# Side-chain choices in a minibinder against NADH-quinone oxidoreductase subunit E

The target is subunit E of a bacterial NADH-quinone oxidoreductase, also known as respiratory complex I. The site combines a loop and the helix after it with a nearby stretch rich in aromatic residues.

Target sequence: MFLGQSLETVNPDLTPKVMSRVDEIIEAHKGKPGCLIPVLAKCQEAVGYLPWELQEYIGKGLNIPGSAIFGVVTFYSFFSMAPKGRHTIKVCMGTACYVKGIGEVLNRIQSQFRLEVGGTSEDRRFTLQAVRCLGACGLAPAMVVDSDTHGGVSPDRVMGILERYA

Starting binder, 70 residues: GPPYPEHLSERDMQLFADLGYHLVMENEGLSEEEIKELMREFFRDMFGGSEEDFELAYREAKRRYRERQQ

Computed backbone of the complex, before any changes:
């Protein structure tokens, strides 16, 4: 049960339906020894990540301080406080690709999807990573989307390639 | 293959080992049998599989968190 303000107003991912599932998880585990990791793992499965406002909500439900929950979430690599995109773009920033113009390709991706390297687009479609080498220097400029390698990528072609990834 | 059930990713297996570590380190007073039972219930809830699958994963989790305690 929400206290006062709906969490959806502060985080659109925390819809009433999702929070109903979170409430079920909390209720099933509260008072039981060793419940925190199971609760956090199940809530992450239901929501996709563990934003601070969700951590606070779980803490109040389990009577565990928010700082203790934050400590667990940041200590174990399984947990994430940030959403991940449905697709991951890996752009090669090695010298060979840079000389052949991958920089402008990267600029087009960042501009079109309002992405920073290491970030996720607002619609959760793409997460962007820069890597030192993709092992595909003969295909420079190279870009990998999920597991698909794309070589000879130009600023003119990159949007057409990415359009295929809904 | 890896020393844990095929339906678990390495990420899943590490979560399971992390649960074991957390239970041992942060919940003093739990017996080894109580910890195993909590891990069994978590395994079935999160990953599914047979009791044989659980025992294999549990053995690997114990190996991992004993190394971590050193």
């Amino acid at each position: 049960m929400f206290l006062g303000q709906s969490l959806e107003t502060v985080n659109p991912d925390l819809t009433p339906k999702v929070m109903s599932r979170v409430d079920e998880i909390i209720e099933a585990h509260k008072g039981k020894p060793g419940c925190l990791i199971p609760v956090l793992a199940k809530c992450q499965e239901a929501v996709g990540y563990l934003p601070w406002e969700l951590q606070e909500y779980i803490g109040k439900g389990l009577n565990i301080p928010g700082s203790a929950i934050f400590g667990v979430v940041t200590f174990y690599s399984f947990f994430s406080m940030a959403p991940k995109g449905r697709h991951t773009i890996k752009v090669c920033m090695g010298t060979a690709c840079y000389v052949k113009g991958i920089g402008e390709v990267l600029n087009r991706i960042q501009s079109q999807f309002r992405l920073e390297v290491g970030g996720t687009s607002e619609d959760r479609r793409f997460t962007l990573q820069a890597v030192r080498c993709l092992g595909a220097c003969g295909l420079a400029p190279a870009m990998v989307v999920d597991s698909d390698t794309h070589g000879g990528v130009s600023p003119d072609r990159v949007m057409g390639i990415l359009e295929r990834y809904a | 293959g890896p020393p844990y059930p095929e339906h678990l990713s390495e990420r899943d297996m590490q979560l399971f080992a992390d649960l074991g570590y957390h239970l041992v380190m942060e919940n003093e007073g739990l017996s080894e049998e109580e910890i195993k039972e909590l891990m069994r219930e978590f395994f079935r809830d999160m990953f599914g599989g047979s009791e044989e699958d659980f025992e294999l994963a549990y053995r690997e989790a114990k190996r991992r968190y004993r190394e971590r305690q050193q």

All structures here are predicted, and every statement about binding is computed from them, with nothing measured. Each design is made from, and compared with, the best one so far, which I call the parent sequence.

## The main helices and their periphery

The predicted affinity conferred by H22L/M46L falls far below that of the starting sequence. Originally, binder His22 in helix 1 lies against target Ile37 and Tyr76 and hydrogen bonds to the tyrosine, while binder Met46 in helix 2 covers target Ala41 and Lys42. Leucine has neither histidine's polar ring nor methionine's reach. However, the variant has no reliable bound model, and the effects of the two replacements cannot be separated here.

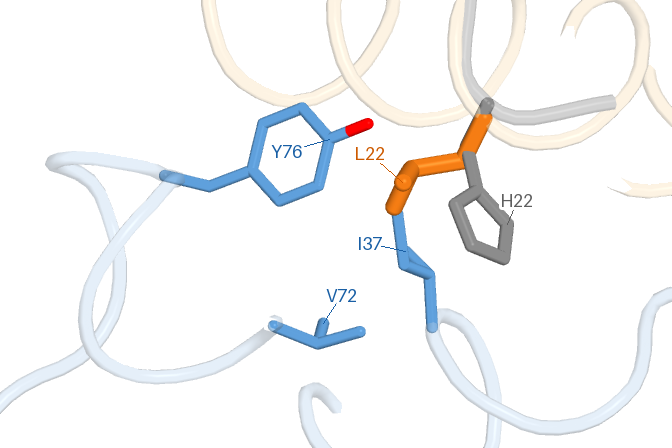
H22L overlaid on the parent's pose, with the old side chain in gray, the new one in orange, and target Ile37, Val72 and Tyr76 in blue. Only one of the repeated predictions is pictured each time, with dashes for its possible hydrogen bonds; the text counts only contacts that most of the models share.

R68I is predicted to be favorable for binding. Arg68, near the binder's C terminus, only grazes target Phe75 and Tyr76, and the uncharged isoleucine makes no consistent contact, so the contacts do not explain the gain. R68I joins the parent sequence.

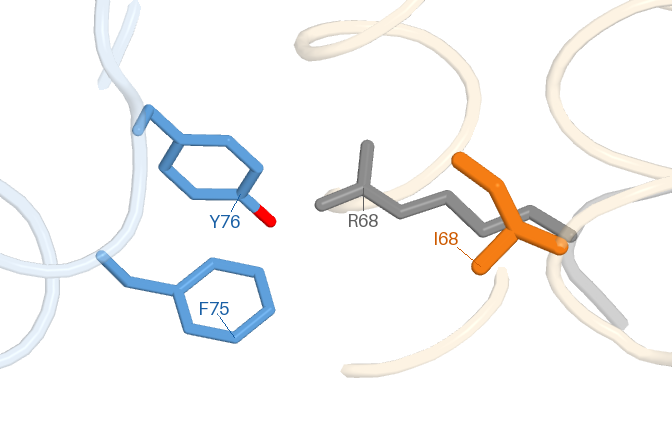
R68I with target Phe75 and Tyr76.

With L15M, modelled binding comes out much weaker than for the parent sequence. Leu15 in binder helix 1 nestles against target Ala41 and Phe78, whereas the methionine variant cannot be placed with confidence. Both side chains are hydrophobic, which suggests that leucine's branched shape matters.

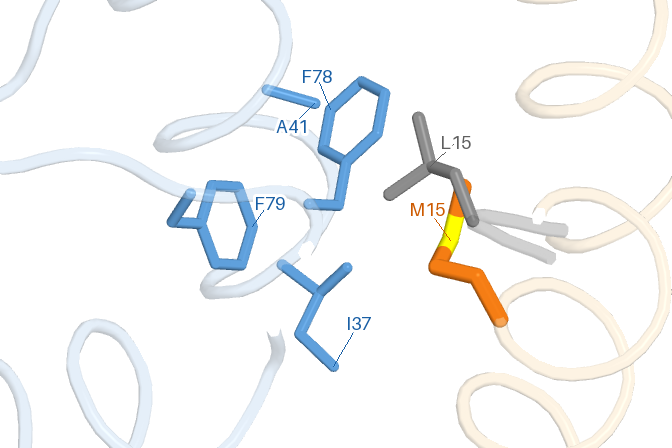
L15M with target Ile37, Ala41, Phe78 and Phe79.

Carrying N27S, the binder is expected to attach less firmly. Asn27, in the loop after binder helix 1, hydrogen bonds to the backbone of target Gly34. Serine keeps no regular contact, probably because it is too short to reach.

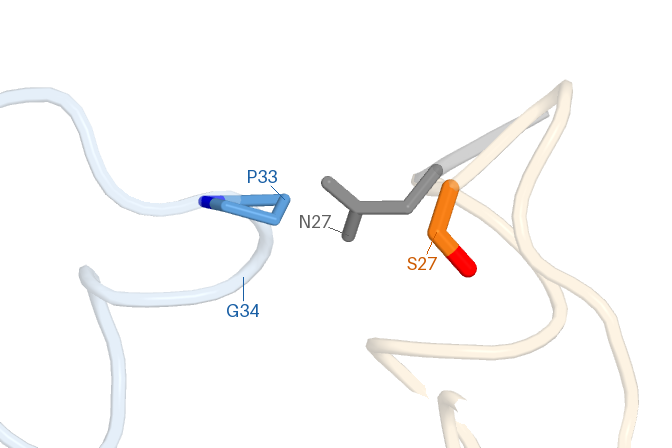
N27S with target Pro33 and Gly34.

## Helix faces opposite target Ile37, Lys42 and the aromatic stretch

The computed affinity with H22F trails that of the parent sequence by a wide margin. In this parent's model, binder His22 rests on target Ile37 without the Tyr76 hydrogen bond. Phenylalanine keeps that packing and adds target Gly34 and Leu36, but binder Leu15 loses target Ala41. The larger, nonpolar ring may change how the helix sits, so extra contacts need not mean a better fit.

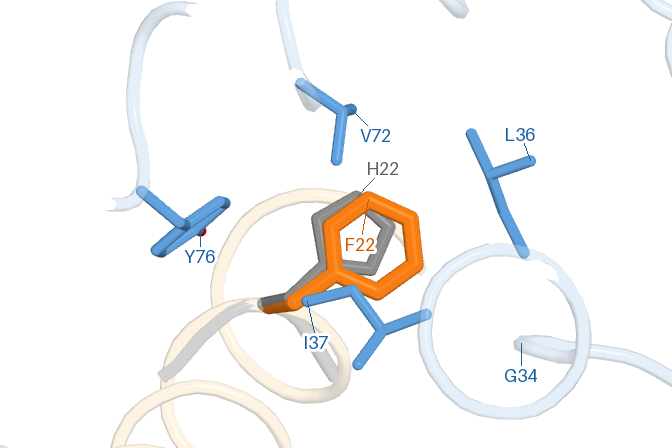
H22F with target Gly34, Leu36, Ile37, Val72 and Tyr76.

R11Y/L23T is predicted to be strongly unfavorable for binding. In the parent's helix 1, Arg11 lies along target Phe78 and hydrogen bonds to its backbone, while Leu23 covers target Gly34. The variant gives no trustworthy complex. Losing arginine's flexible hydrogen bond donor, leucine's nonpolar bulk, or both could be responsible.

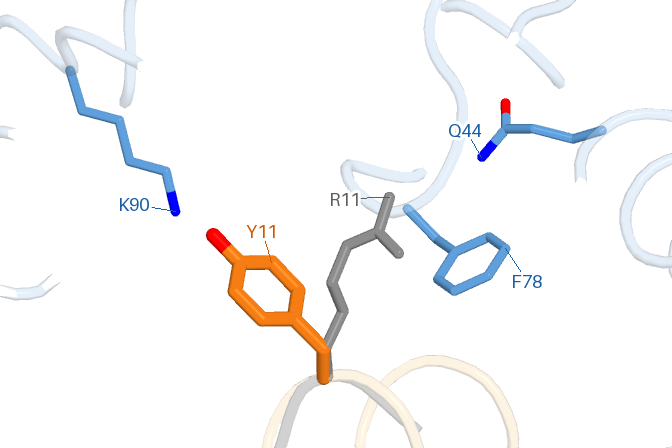
R11Y overlaid on the parent's pose, with target Gln44, Phe78 and Lys90.

With D45E, predicted binding is far weaker than for the parent sequence. Asp45 in binder helix 2 forms a salt bridge with target Lys42. Glutamate keeps the charge, yet no dependable bound arrangement emerges. Its extra methylene may put the carboxylate in a less useful place.

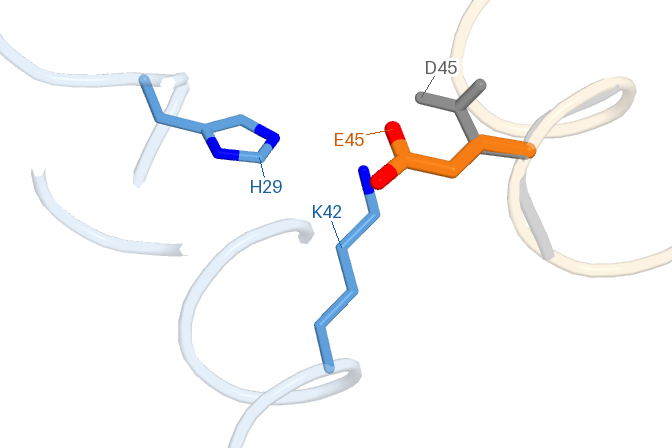
D45E overlaid on the parent's pose, with target His29 and Lys42.

Carrying R11G, the binder is predicted to hold the target less firmly. Glycine only brushes target Phe78, giving up both the packing and the backbone hydrogen bond of binder Arg11. That loss is a likely cause, and glycine's low helix propensity may add to it.

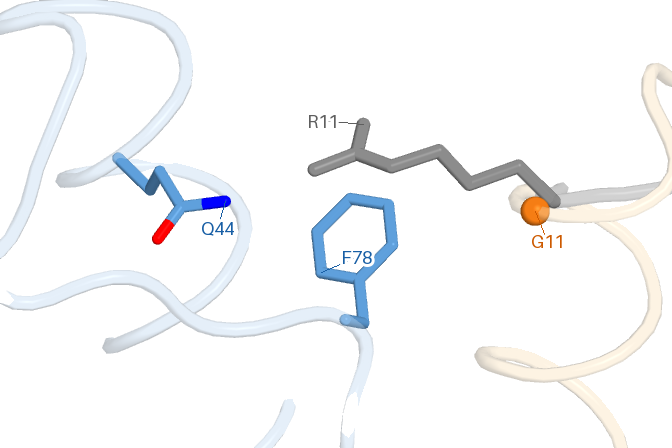
R11G with target Gln44 and Phe78.

The affinity expected from D45T lies far below that of the parent sequence. Binder Asp45 both touches target Lys42 and pairs with its charge, while the threonine variant has no convincing placement. Threonine is neutral and a poor helix former. Taken with the glutamate result, this suggests that both charge and geometry count here.

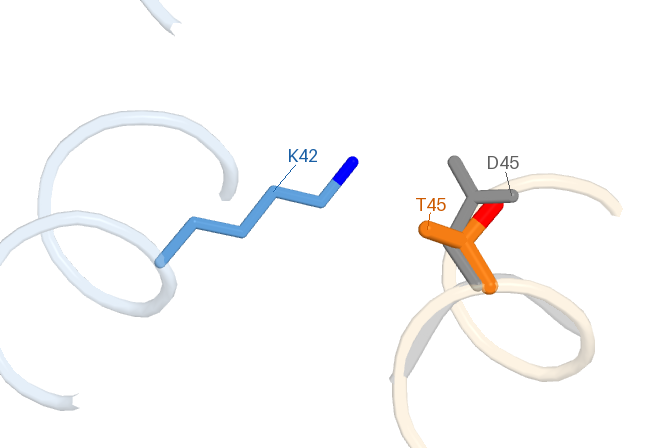
D45T overlaid on the parent's pose, with target Lys42.

H22F/M25K is computed to be highly unfavorable for binding. Binder position 25, in helix 1, has no lasting target contact as methionine or lysine. Binder Phe22 adds target Val72 and Tyr76 to histidine's Ile37 contact, but binder Leu15 again loses target Ala41. Since H22F alone also fares badly, it could account for the drop.

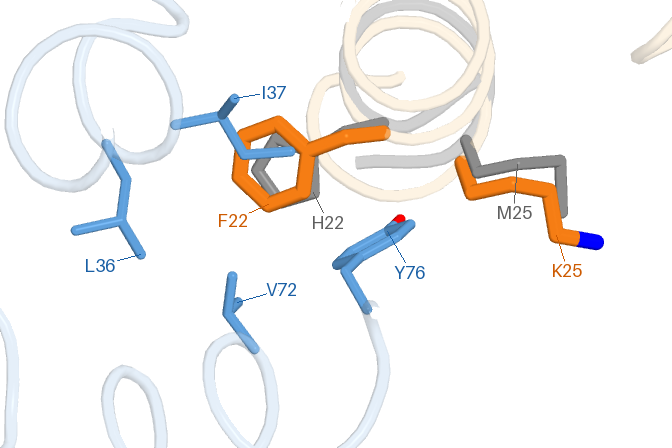
H22F/M25K with target Leu36, Ile37, Val72 and Tyr76.

## The end of helix 1 and the connecting loop

With Y21M/L30I, modelled binding comes out much weaker than for the parent sequence. Methionine at helix 1 position 21 still meets target Tyr76, though without an aromatic ring. In the binder's loop, Leu30 rests on target Pro33, and isoleucine loses that contact. Either change could be costly, and neither is tested alone.

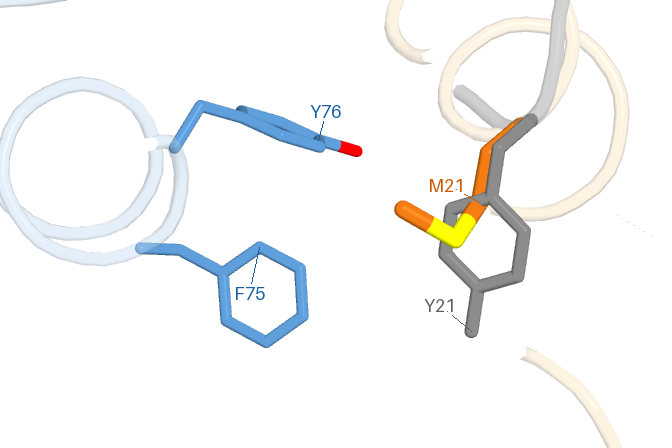
Y21M with target Phe75 and Tyr76.

Carrying N27E/E28P, the binder is expected to attach more firmly. Binder Glu27 preserves asparagine's hydrogen bond to the backbone of target Gly34 and also presses against that residue. Binder position 28 has no stable target contact before or after. Glutamate's reach may help, or proline may stiffen the loop in a useful shape, but the credit belongs to the pair. Both enter the parent sequence alongside R68I.

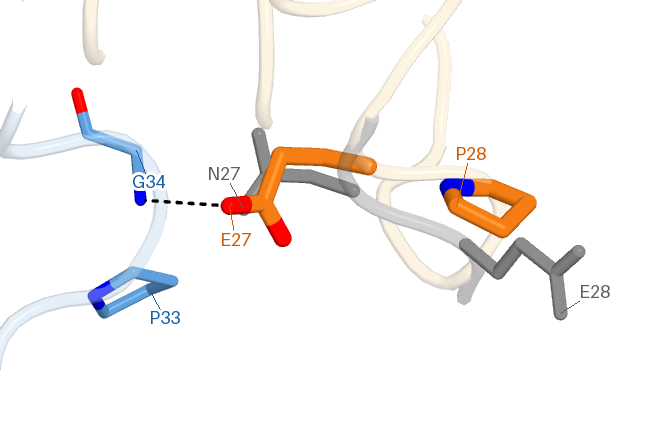
N27E/E28P with target Pro33 and Gly34.

## The middle of helix 1, opposite target Tyr76

The predicted affinity conferred by H22L alone trails far behind that of the parent sequence. In this parent, binder His22 contacts target Ile37 and Tyr76 and hydrogen bonds to the latter. Leucine touches both, plus target Phe78 and Phe79, but cannot make the bond. Binder Arg11, Tyr21 and Leu23 also lose their packing against target Phe78, Tyr76 and Gly34, respectively. As with phenylalanine, a purely hydrophobic residue here seems to disturb the helix's seating.

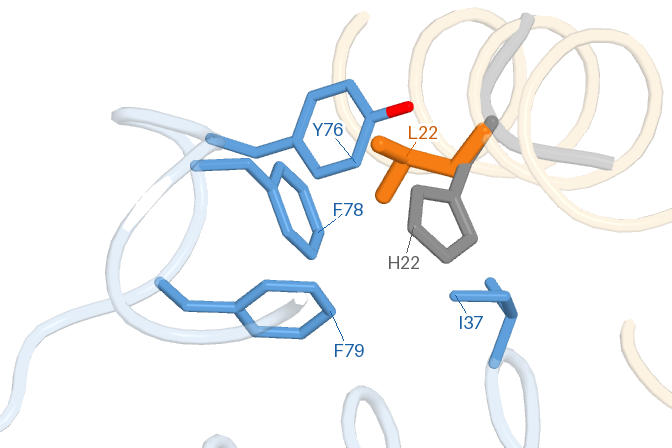
H22L with the parent binder overlaid on the new pose, showing target Ile37, Tyr76, Phe78 and Phe79.

D18L is roughly neutral for predicted binding. Binder Asp18 contacts target Tyr76, while leucine also reaches target Ile37, Phe78 and Phe79, and binder Leu38 gains target Pro33. In exchange, binder Arg11 loses its hydrogen bond to target Phe78, and binder Glu27 loses its bond and packing with target Gly34. The gains and losses appear to cancel, and the parent sequence keeps Asp18.

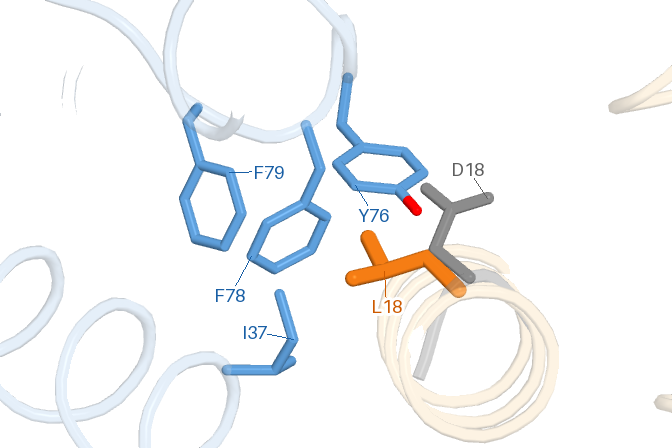
D18L with target Ile37, Tyr76, Phe78 and Phe79.

## Nonpolar residues on both helices

With L15I/F42Y, computed binding is far weaker than for the parent sequence. Binder Ile15 adds target Ile37 and Phe79 to leucine's Phe78 contact. In binder helix 2, Phe42 sits on target Pro38 and Ala41, whereas tyrosine keeps Pro38, trades Ala41 for Gly34 and hydrogen bonds to the backbone of target Pro33.

Elsewhere, binder Met46 moves from target Lys42 to Pro38, binder His22 loses its hydrogen bond to target Tyr76, and binder Glu27 stops packing against target Gly34. The new contacts seem to come at the expense of established ones, though neither replacement can be singled out.

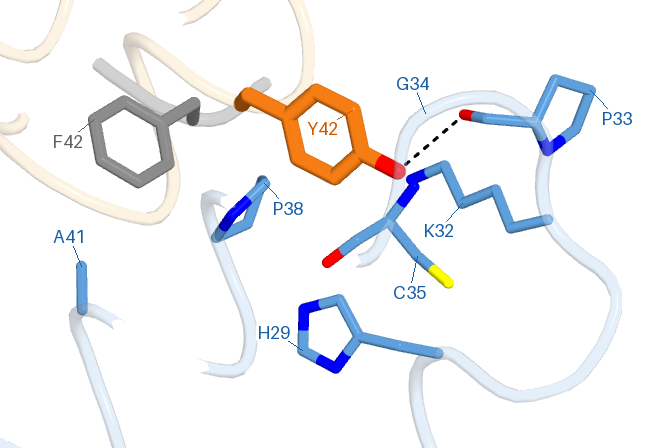
F42Y with target His29, Lys32, Pro33, Gly34, Cys35, Pro38 and Ala41.

Carrying L23S, the binder is predicted to attach much less firmly. Binder Leu23 covers target Gly34, and the serine variant yields no credible complex. Glycine leaves its backbone open to close packing, which a small polar residue probably cannot provide. The R11Y/L23T result is consistent with that reading.

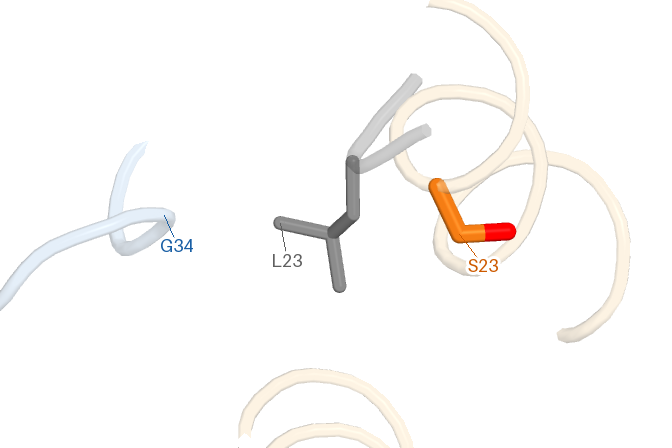
L23S overlaid on the parent's pose, with target Gly34.

The modelled affinity with L15Y falls far short of that of the parent sequence. Binder Leu15 lies against target Phe78, but with tyrosine the binder's position becomes uncertain. The ring may be too bulky. Since methionine also fares poorly, as does the design containing isoleucine, a need for leucine's particular shape is the broader inference.

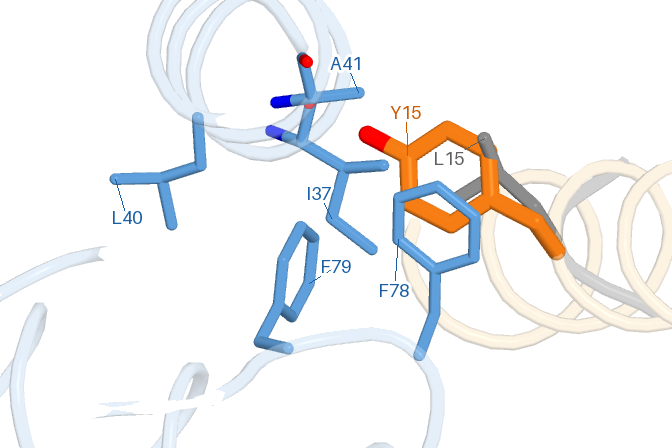
L15Y overlaid on the parent's pose, with target Ile37, Leu40, Ala41, Phe78 and Phe79.

L38I is predicted to be favorable for binding. Leu38 in binder helix 2 only skims target Pro33, and isoleucine lightly touches both Pro33 and Gly34. Moving the branch point may refine the local fit, but such faint contacts do not really explain the gain. The replacement is kept.

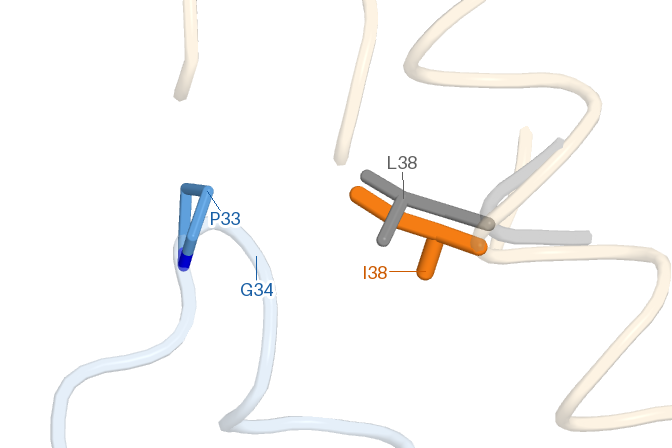
L38I with target Pro33 and Gly34.

## The interface as a whole

The best design carries N27E/E28P/L38I/R68I. It has a confidently modelled interface and is predicted to bind far better than the starting sequence.

Final sequence: GPPYPEHLSERDMQLFADLGYHLVMEEPGLSEEEIKEIMREFFRDMFGGSEEDFELAYREAKRRYREIQQ

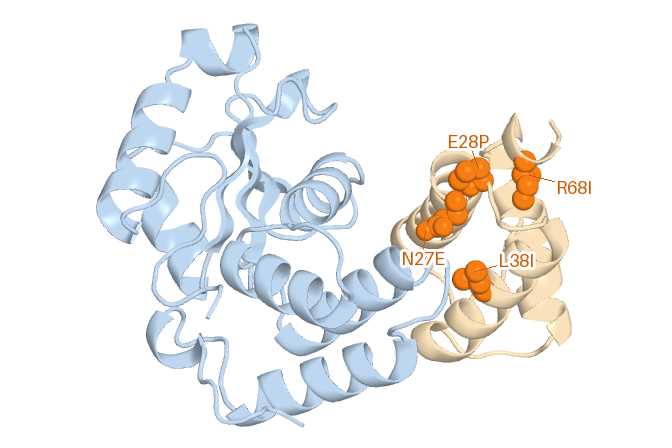
The final complex, with the target in pale blue, the binder in pale orange and the side chains that differ from the start as orange spheres.

The predictions favor a binder whose first helix matches the target's aromatic and nonpolar surface in shape while supplying well-placed hydrogen bonds. That means arginine at 11 for the backbone of target Phe78, leucine at 15 against target Phe78 and Ala41, histidine at 22 for target Ile37 and Tyr76, and leucine at 23 over target Gly34. Binder Leu19 covers target Ile37 and Pro38 but is never varied, and binder position 18 accepts aspartate or leucine.

On helix 2, they favor aspartate at 45 opposite target Lys42. Binder Phe42 and Met46 supply nonpolar packing nearby, while binder Tyr21 and Leu30 meet target Tyr76 and Pro33, although the case for keeping these rests on paired replacements. At the binder's edges, the models prefer Glu27 with Pro28, near target Gly34, and isoleucine at 38 and 68.

The changes to avoid, by these predictions, are leucine or phenylalanine in place of binder His22, small residues at 11, 23 or 27, and even conservative-looking swaps such as L15M and D45E. The favored designs keep the central contacts and vary the periphery.